Target, a DUF3572 domain-containing protein (possibly a single domain of it): MQQETAETIALQALGWLAAQDELLPVFLGATGASEQDVRMRATEPEFLGAVLDFLMMDDAWVVGFCDAQGLKYETPMMARAALPGGAQMSWT

Starting nanobody: EVQLVESGGGLVQPGGSLTLSCAASGSDFRILISAWYRQAPGKKRELVAEITINGNINYMDSVKGRFTISRDNAKNSVYLQMNSLRAEDTAVYYCAAVVILDSGSIEWHWGQGTLVTVSS

Predicted starting complex, target first:
Amino acid sequence: MQQETAETIALQALGWLAAQDELLPVFLGATGASEQDVRMRATEPEFLGAVLDFLMMDDAWVVGFCDAQGLKYETPMMARAALPGGAQMSWT
Amino acid sequence: EVQLVESGGGLVQPGGSLTLSCAASGSDFRILISAWYRQAPGKKRELVAEITINGNINYMDSVKGRFTISRDNAKNSVYLQMNSLRAEDTAVYYCAAVVILDSGSIEWHWGQGTLVTVSS
């Protein structure tokens, strides 16, 4: 997966998380980010990788996001691997 | 509050062309993603095309080479040029956007939809 495609998927996931009433505040708490940090960093590949890491903490969130976007359920993991920090993940 | 308004839908013969427009209005926001989705009767809504704030563009496989998404940042508008239309392209087309407000809030917005009918 190209990094540009992965950035797009992560931005979609950020929007999906924001549409869930309770998930964006949990994401901010988990990452130590403020809402202003999101505004300033929403285009940064490292921040976008963190969005996908958060999404993948719960299979129900992955399923909900992928169903909403018409994506295969392995797509968030493939996108994460194409973003900074993803190269430390195991390949199989 | 951000509002998206679609226009440009209609009836067209197979092989024809249409241009869909989506204008975003509201105060002080940035668009992170602009997208076109469509929903045919009895089917799930599907992503047709998208363009991100970073300039990345993606299309669904069945429309590649026929549809073109473009953006005019000065007008906060996004367009979908649809060429070589087929009967299977018949659907309600929705403009969608992920926006970030000056407050830092992130919102997902949808237009009301515009009907495209491709029929002999």

Residues were numbered sequentially along each chain, not by an antibody scheme. All structures and changes in binding described here were computed predictions, not experimental observations.

The site was largely helical. The nanobody's CDR1 reached target Leu11, Gln12 and Ala42, while CDR2 lay mainly along target Glu4, Glu7 and Thr8. CDR3 covered target Leu14, Gly15, Ala18, Val38 and Arg39. All substitutions were made in the binder, each variant starting from the best design so far, termed the working design.

## Variant 1

Together, p.Asn54Ser and p.Ile100Ala were predicted to impair binding. Binder Asn54 in CDR2 had only grazed target Glu7 and Thr43, whereas Ile100 in CDR3 had rested against target Val38 and Arg39. The variant could not be placed reliably on the target. Shortening the isoleucine plausibly removed useful nonpolar contact, although neither substitution was tested alone.

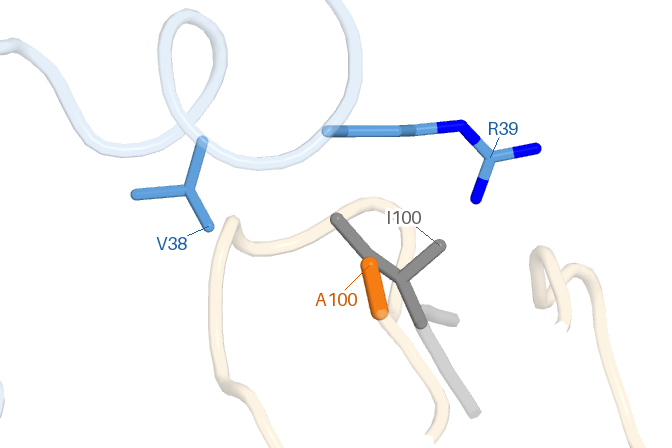
The p.Ile100Ala substitution beside target Val38 and Arg39, with the old side chain in gray, the new one in orange and target residues in blue. The close-ups each come from a single predicted structure, whose polar contacts are dashed; the description keeps to bonds found in a majority of the models.

## Variant 2

Introducing p.Asn56Leu and p.Leu101Ile lowered predicted binding. Binder Asn56 in CDR2 had hydrogen-bonded to target Glu7 and the Glu4 backbone, and Leu101 in CDR3 had bonded through its own backbone to target Arg39. No dependable complex emerged. Because a leucine side chain cannot form hydrogen bonds, position 56 was a plausible, though unproven, source of the loss.

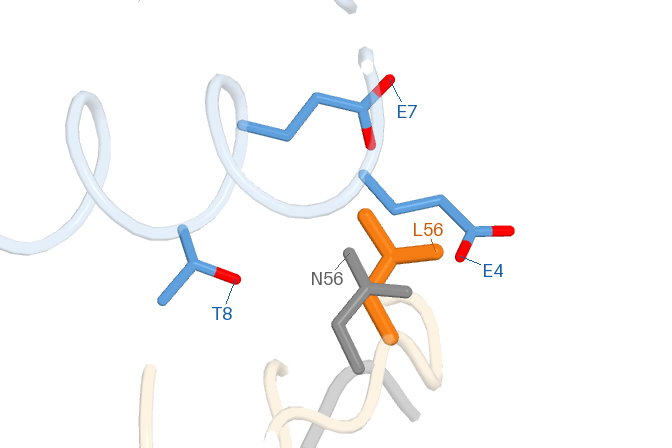
The p.Asn56Leu substitution with target Glu4, Glu7 and Thr8.

## Variant 3

The p.Asn56His variant and the working design were predicted to bind about equally. Histidine kept the contact with target Glu4 and the hydrogen bond to Glu7, but lacked the bond to the Glu4 backbone. Its polar ring appeared to be an adequate replacement without offering an advantage, and it was not adopted.

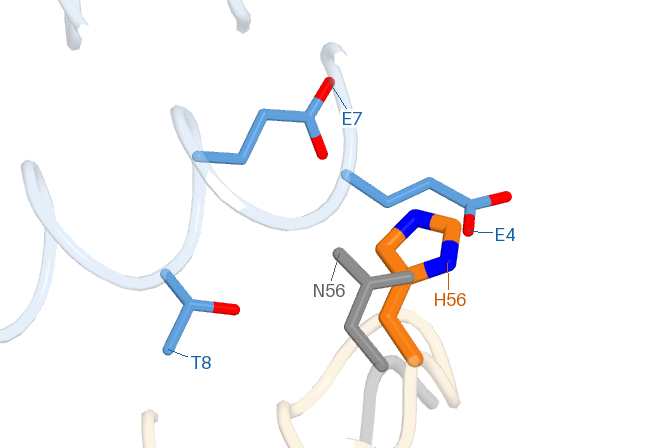
The p.Asn56His substitution with target Glu4, Glu7 and Thr8.

## Variant 4

When p.Ile33Gln and p.Asn56Arg were applied, the modelled interaction weakened. Binder Ile33 in CDR1 had lain against target Leu11 and Gln12, and the new contacts could not be assigned with confidence. Arginine might have complemented target Glu4 and Glu7, but its bulk, or the polar glutamine beside target Leu11, may have outweighed any attraction.

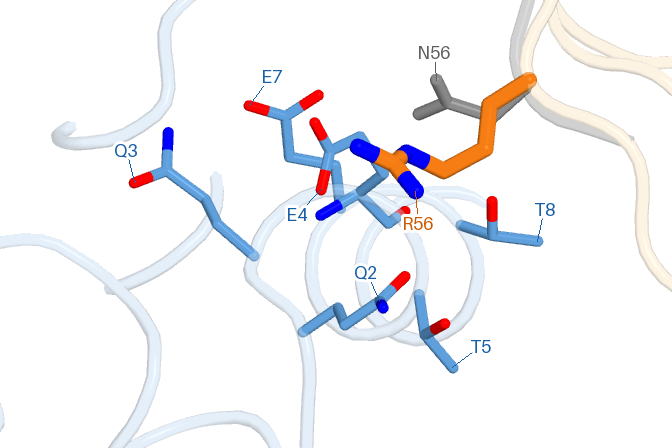
The p.Asn56Arg substitution, overlaid on the earlier design's pose, near target Glu4, Thr5, Glu7 and Thr8.

## Variant 5

For p.Ile33Ala with p.Asn56Ser, the computed verdict was an impaired binder. Its position on the target was uncertain. Both side chains became shorter, so alanine may have fallen short of target Leu11 and Gln12, or serine of target Glu4 and Glu7.

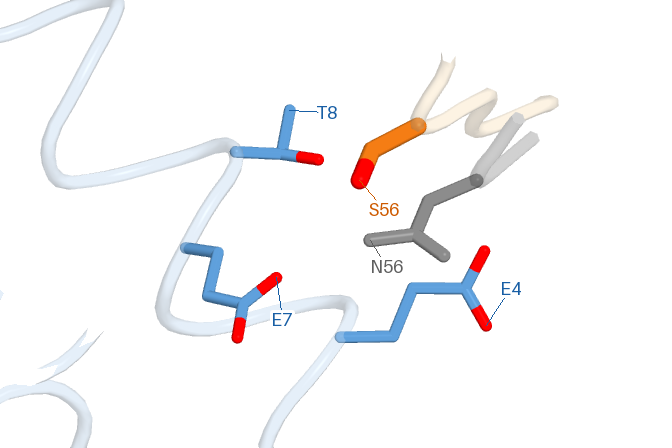
The p.Asn56Ser substitution with target Glu4, Glu7 and Thr8.

## Variant 6

Relative to the working design, p.Arg30Met with p.Leu101Trp made the predicted interaction neither stronger nor weaker. Binder Arg30 in CDR1 had hydrogen-bonded to the backbone of target Arg39, at the cost of bringing two positive charges together. Uncharged methionine simply leaned against that residue. Binder Trp101 lost the backbone bond to target Arg39 and scarcely reached it, while binder Leu32 lost contact with target Leu11. Relief of repulsion may have offset these losses. The starting sequence remained the working design.

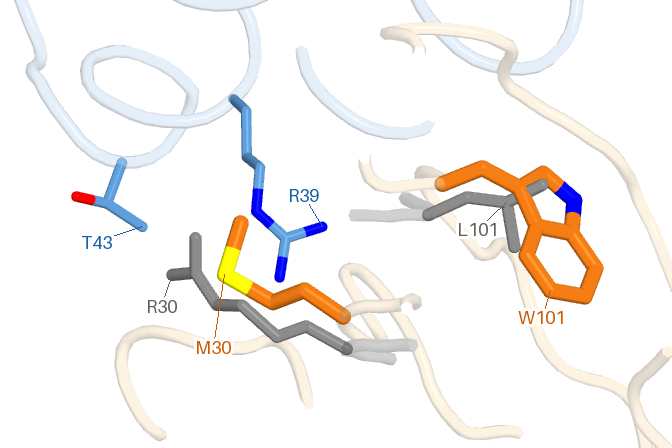
The p.Arg30Met and p.Leu101Trp substitutions with target Arg39 and Thr43.

## Variant 7

The CDR2 pair p.Glu50Thr and p.Asn58Leu was predicted to improve binding. Binder Glu50 had contacted target Thr8 and hydrogen-bonded to Gln12, whereas Thr50 only brushed them. At binder position 58, a hydrogen bond to target Thr8 gave way to packing against Thr5 and Thr8, whose methyl groups can suit leucine. Binder Ile106 also gained contact with target Leu24. Nonpolar packing may have been worth more than the lost hydrogen bonds, but the credit could not be divided. Both substitutions were carried forward.

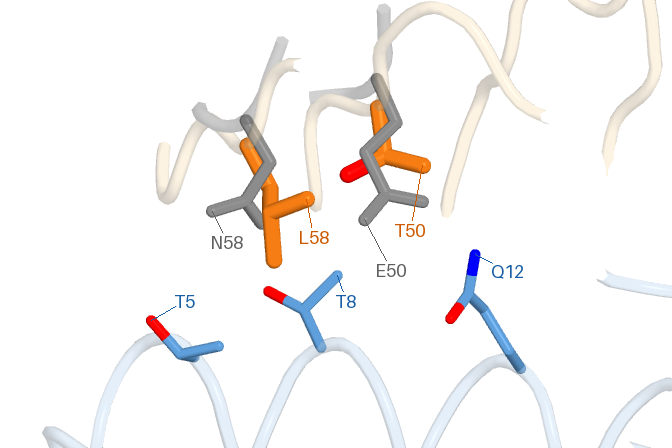
The p.Asn58Leu and p.Glu50Thr substitutions with target Thr5, Thr8 and Gln12.

## Variant 8

Introducing p.Ser103His left predicted binding essentially intact. Binder Ser103 in CDR3 had skimmed target Glu35 and Gln36, and histidine made only marginal contact with Glu35. This peripheral position seemed to contribute little with either residue, and serine was kept.

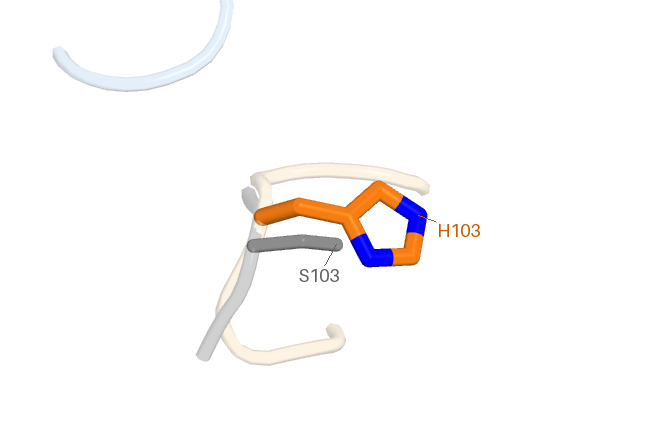
The p.Ser103His substitution, with no target residue near enough to be drawn.

## Variant 9

Compared with the working design, the p.Ser103Phe variant was expected to bind more weakly. Like serine, phenylalanine hardly engaged the target, lying at the fringe of its Glu35 and Arg39. Elsewhere, binder Asn54 gained contact with target Thr43, but binder Ile33 lost its packing against target Leu11. The nonpolar ring may have suited these charged neighbours poorly and shifted the fit.

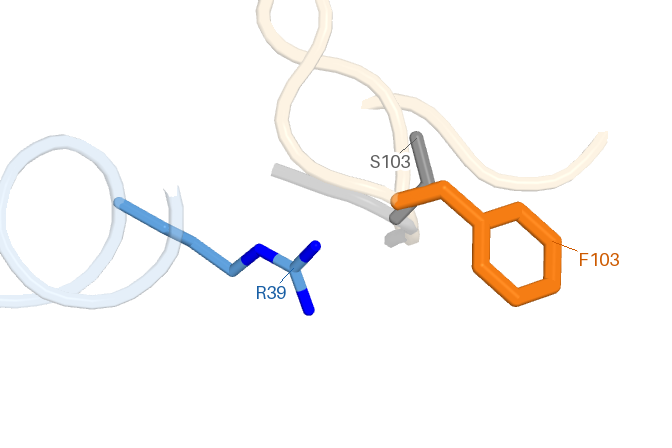
The p.Ser103Phe substitution with target Arg39.

## Variant 10

When p.Asp102Asn and p.Ser103Leu were applied, computed binding weakened. Binder Asp102 in CDR3 had formed a salt bridge with target Arg39, which neutral asparagine could not reproduce. No reliable arrangement was obtained. The missing charge was a reasonable explanation, but leucine at the margin could also have contributed, given the result with phenylalanine there.

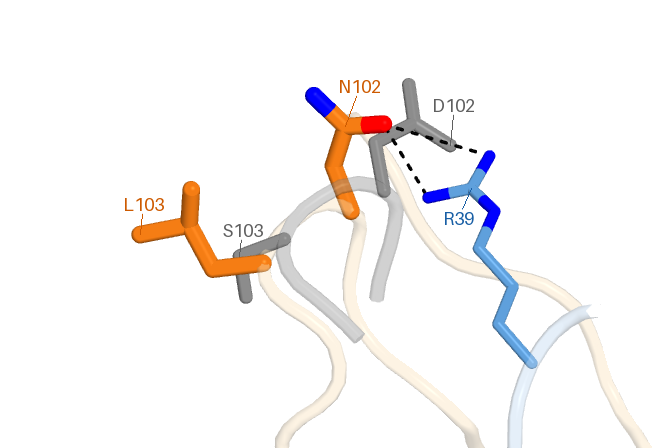
The p.Asp102Asn and p.Ser103Leu substitutions with target Arg39.

## Variant 11

For p.Asn56His with p.Val98Thr, the predicted verdict was an improved binder. Binder residue 56 stayed against target Glu4 but switched its hydrogen bond from Glu7 to Thr5. In CDR3, Thr98 sat against target Gly15 as valine had, adding a hydroxyl within a similar shape, and binder Trp108 gained contact with target Ala19. Histidine alone had been neutral in an earlier background, which suggested a role for threonine or the combination without establishing it. Both entered the working design.

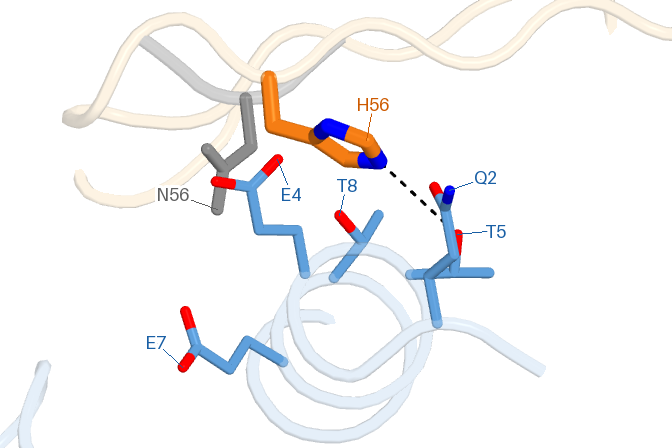
The p.Asn56His substitution near target Glu4, Thr5, Glu7 and Thr8.

## Variant 12

Relative to the working design, p.Leu32Tyr with p.Leu58Asp made the predicted interaction far weaker. Binder Leu32 in CDR1 had nestled against target Leu11 and Ala42, and binder Leu58 against target Thr5 and Thr8. The variant had no trustworthy placement. Tyrosine may have crowded the first patch, while aspartate replaced a nonpolar side chain with a negative charge near an acidic stretch of helix. Either could have been responsible.

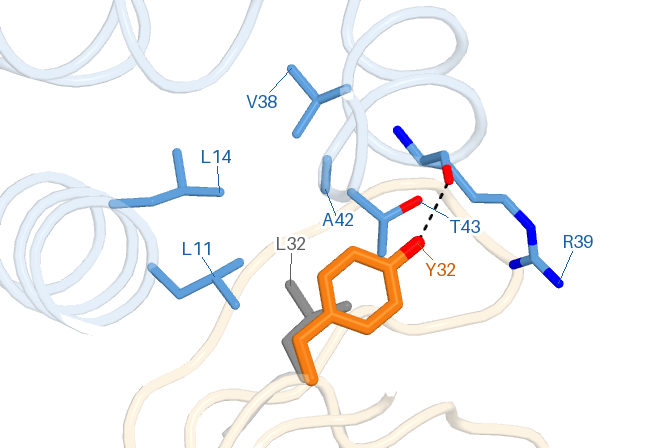
The p.Leu32Tyr substitution among target Leu11, Leu14, Val38, Arg39, Ala42 and Thr43.

## Variant 13

Together, p.Ile33Tyr and p.Gly104Glu were predicted to impair binding severely. Binder Ile33 had been in contact with target Thr8, Leu11 and Gln12, while Gly104 in CDR3 had lightly touched target Glu35, Val38 and Arg39. The resulting complex was too uncertain to interpret. Tyrosine may have been too large, or the loop may have needed glycine's flexibility.

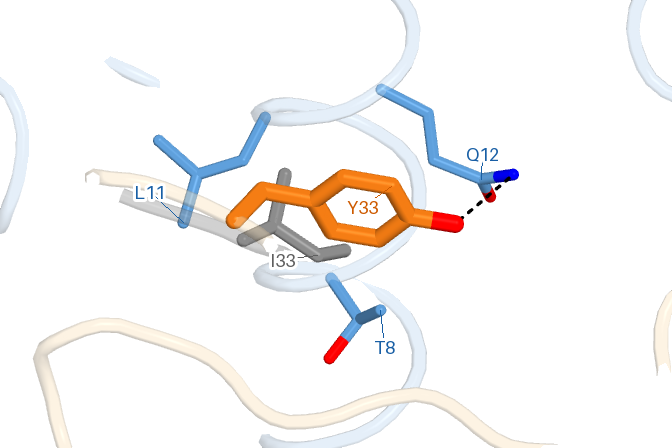
The p.Ile33Tyr substitution with target Thr8, Leu11 and Gln12.

## Variant 14

Introducing p.Ile33Asn greatly lowered predicted binding. No convincing bound arrangement remained, and here the loss could be assigned to position 33 alone. Asparagine is close to isoleucine in size but polar, suggesting that the surface formed by target Thr8, Leu11 and Gln12 needed a hydrophobic partner. The earlier pairs containing glutamine, alanine or tyrosine were consistent with a need for both nonpolar character and moderate size.

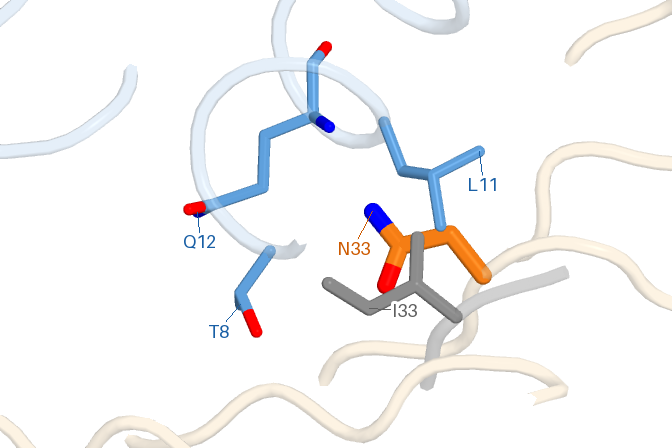
The p.Ile33Asn substitution with target Thr8, Leu11 and Gln12.

## Variant 15

Set against the working design, the p.Trp108Leu variant was predicted to bind more tightly. At this CDR3 position, both tryptophan and leucine lay against target Gly15 and Ala19, so the contacts did not explain the gain. The smaller side chain may have fitted the helix face more easily. The substitution was carried forward.

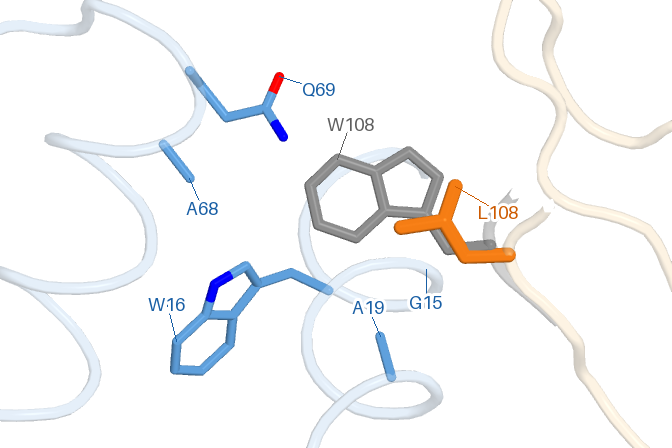
The p.Trp108Leu substitution with target Gly15, Trp16, Ala19, Ala68 and Gln69.

## Variant 16

When p.Thr98Arg was applied, modelled binding weakened sharply. Binder Thr98 had rested directly on target Gly15, and the arginine variant could not be positioned with confidence. Glycine allows a close approach to a helix, which probably left room for compact valine or threonine but not for a long, charged side chain in largely nonpolar surroundings.

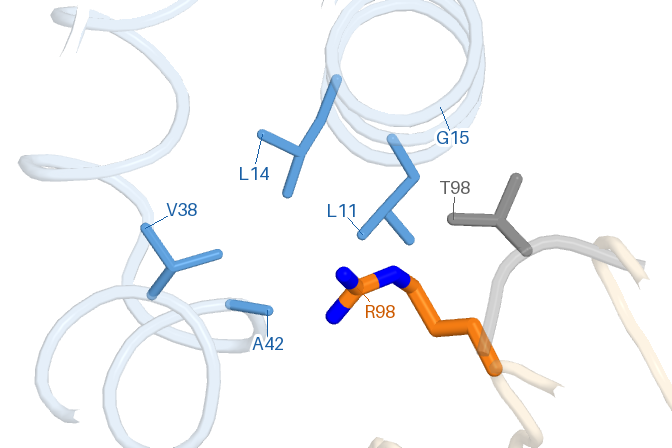
The p.Thr98Arg substitution among target Leu11, Leu14, Gly15, Val38 and Ala42.

## Variant 17

For p.Thr98Val with p.Leu108Trp, which restored two starting residues, the computed verdict was a greatly impaired binder. Binder Val98 kept the contact with target Gly15. Binder Trp108 touched target Gln12, Gly15, Trp16 and Gln69 but lacked leucine's contact with Ala19, so broader contact did not mean better predicted binding. The loss exceeded the earlier gain from p.Trp108Leu, hinting that Thr98 also mattered. Neither reversion was kept.

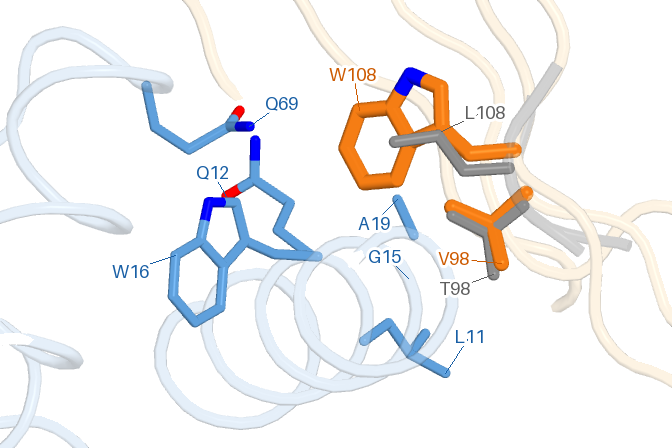
The p.Leu108Trp and p.Thr98Val substitutions near target Gln12, Gly15, Trp16, Ala19 and Gln69.

## Final design

The best design overall was variant 15: EVQLVESGGGLVQPGGSLTLSCAASGSDFRILISAWYRQAPGKKRELVATITINGHILYMDSVKGRFTISRDNAKNSVYLQMNSLRAEDTAVYYCAATVILDSGSIELHWGQGTLVTVSS

It carried p.Glu50Thr, p.Asn56His, p.Asn58Leu, p.Val98Thr and p.Trp108Leu. Its predicted binding was far better than that of the starting nanobody, and its interface was modelled with moderate confidence.

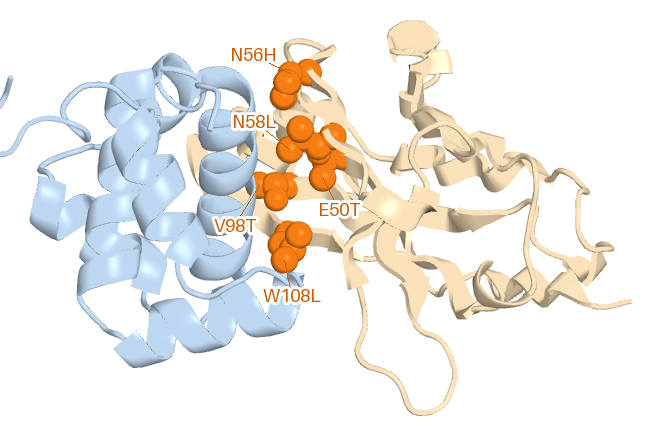
The whole final complex, with the target in pale blue, the binder in pale orange and side chains that differ from the start as orange spheres.

## Preferences of the target

The predictions favored medium-sized aliphatic side chains across the target's helical surface. Binder Leu32 and Ile33 covered target Leu11, with the clearest evidence for Ile33. Binder Leu58 met target Thr5 and Thr8, Ile100 met target Val38 and Arg39, and Leu108, preferred over tryptophan, met target Gly15 and Ala19. Binder Ile106 spanned target Leu14, Ala18, Leu24 and Val38, although it was never varied, nor were the binder's contacting Tyr37 and Thr52.

Around this core, the favored binder had a compact residue such as threonine at 98, a modest polar residue such as histidine at 56, and threonine at 50 paired with Leu58. It also retained Asp102 beside target Arg39, although their final contact was a backbone hydrogen bond rather than a salt bridge.

Single substitutions argued against asparagine at binder position 33, arginine at 98 and phenylalanine at 103. With less certainty, the predictions for paired substitutions disfavored tyrosine at 32 or 33, a negative charge at 58, a shortened side chain at 100 and loss of the charge at 102.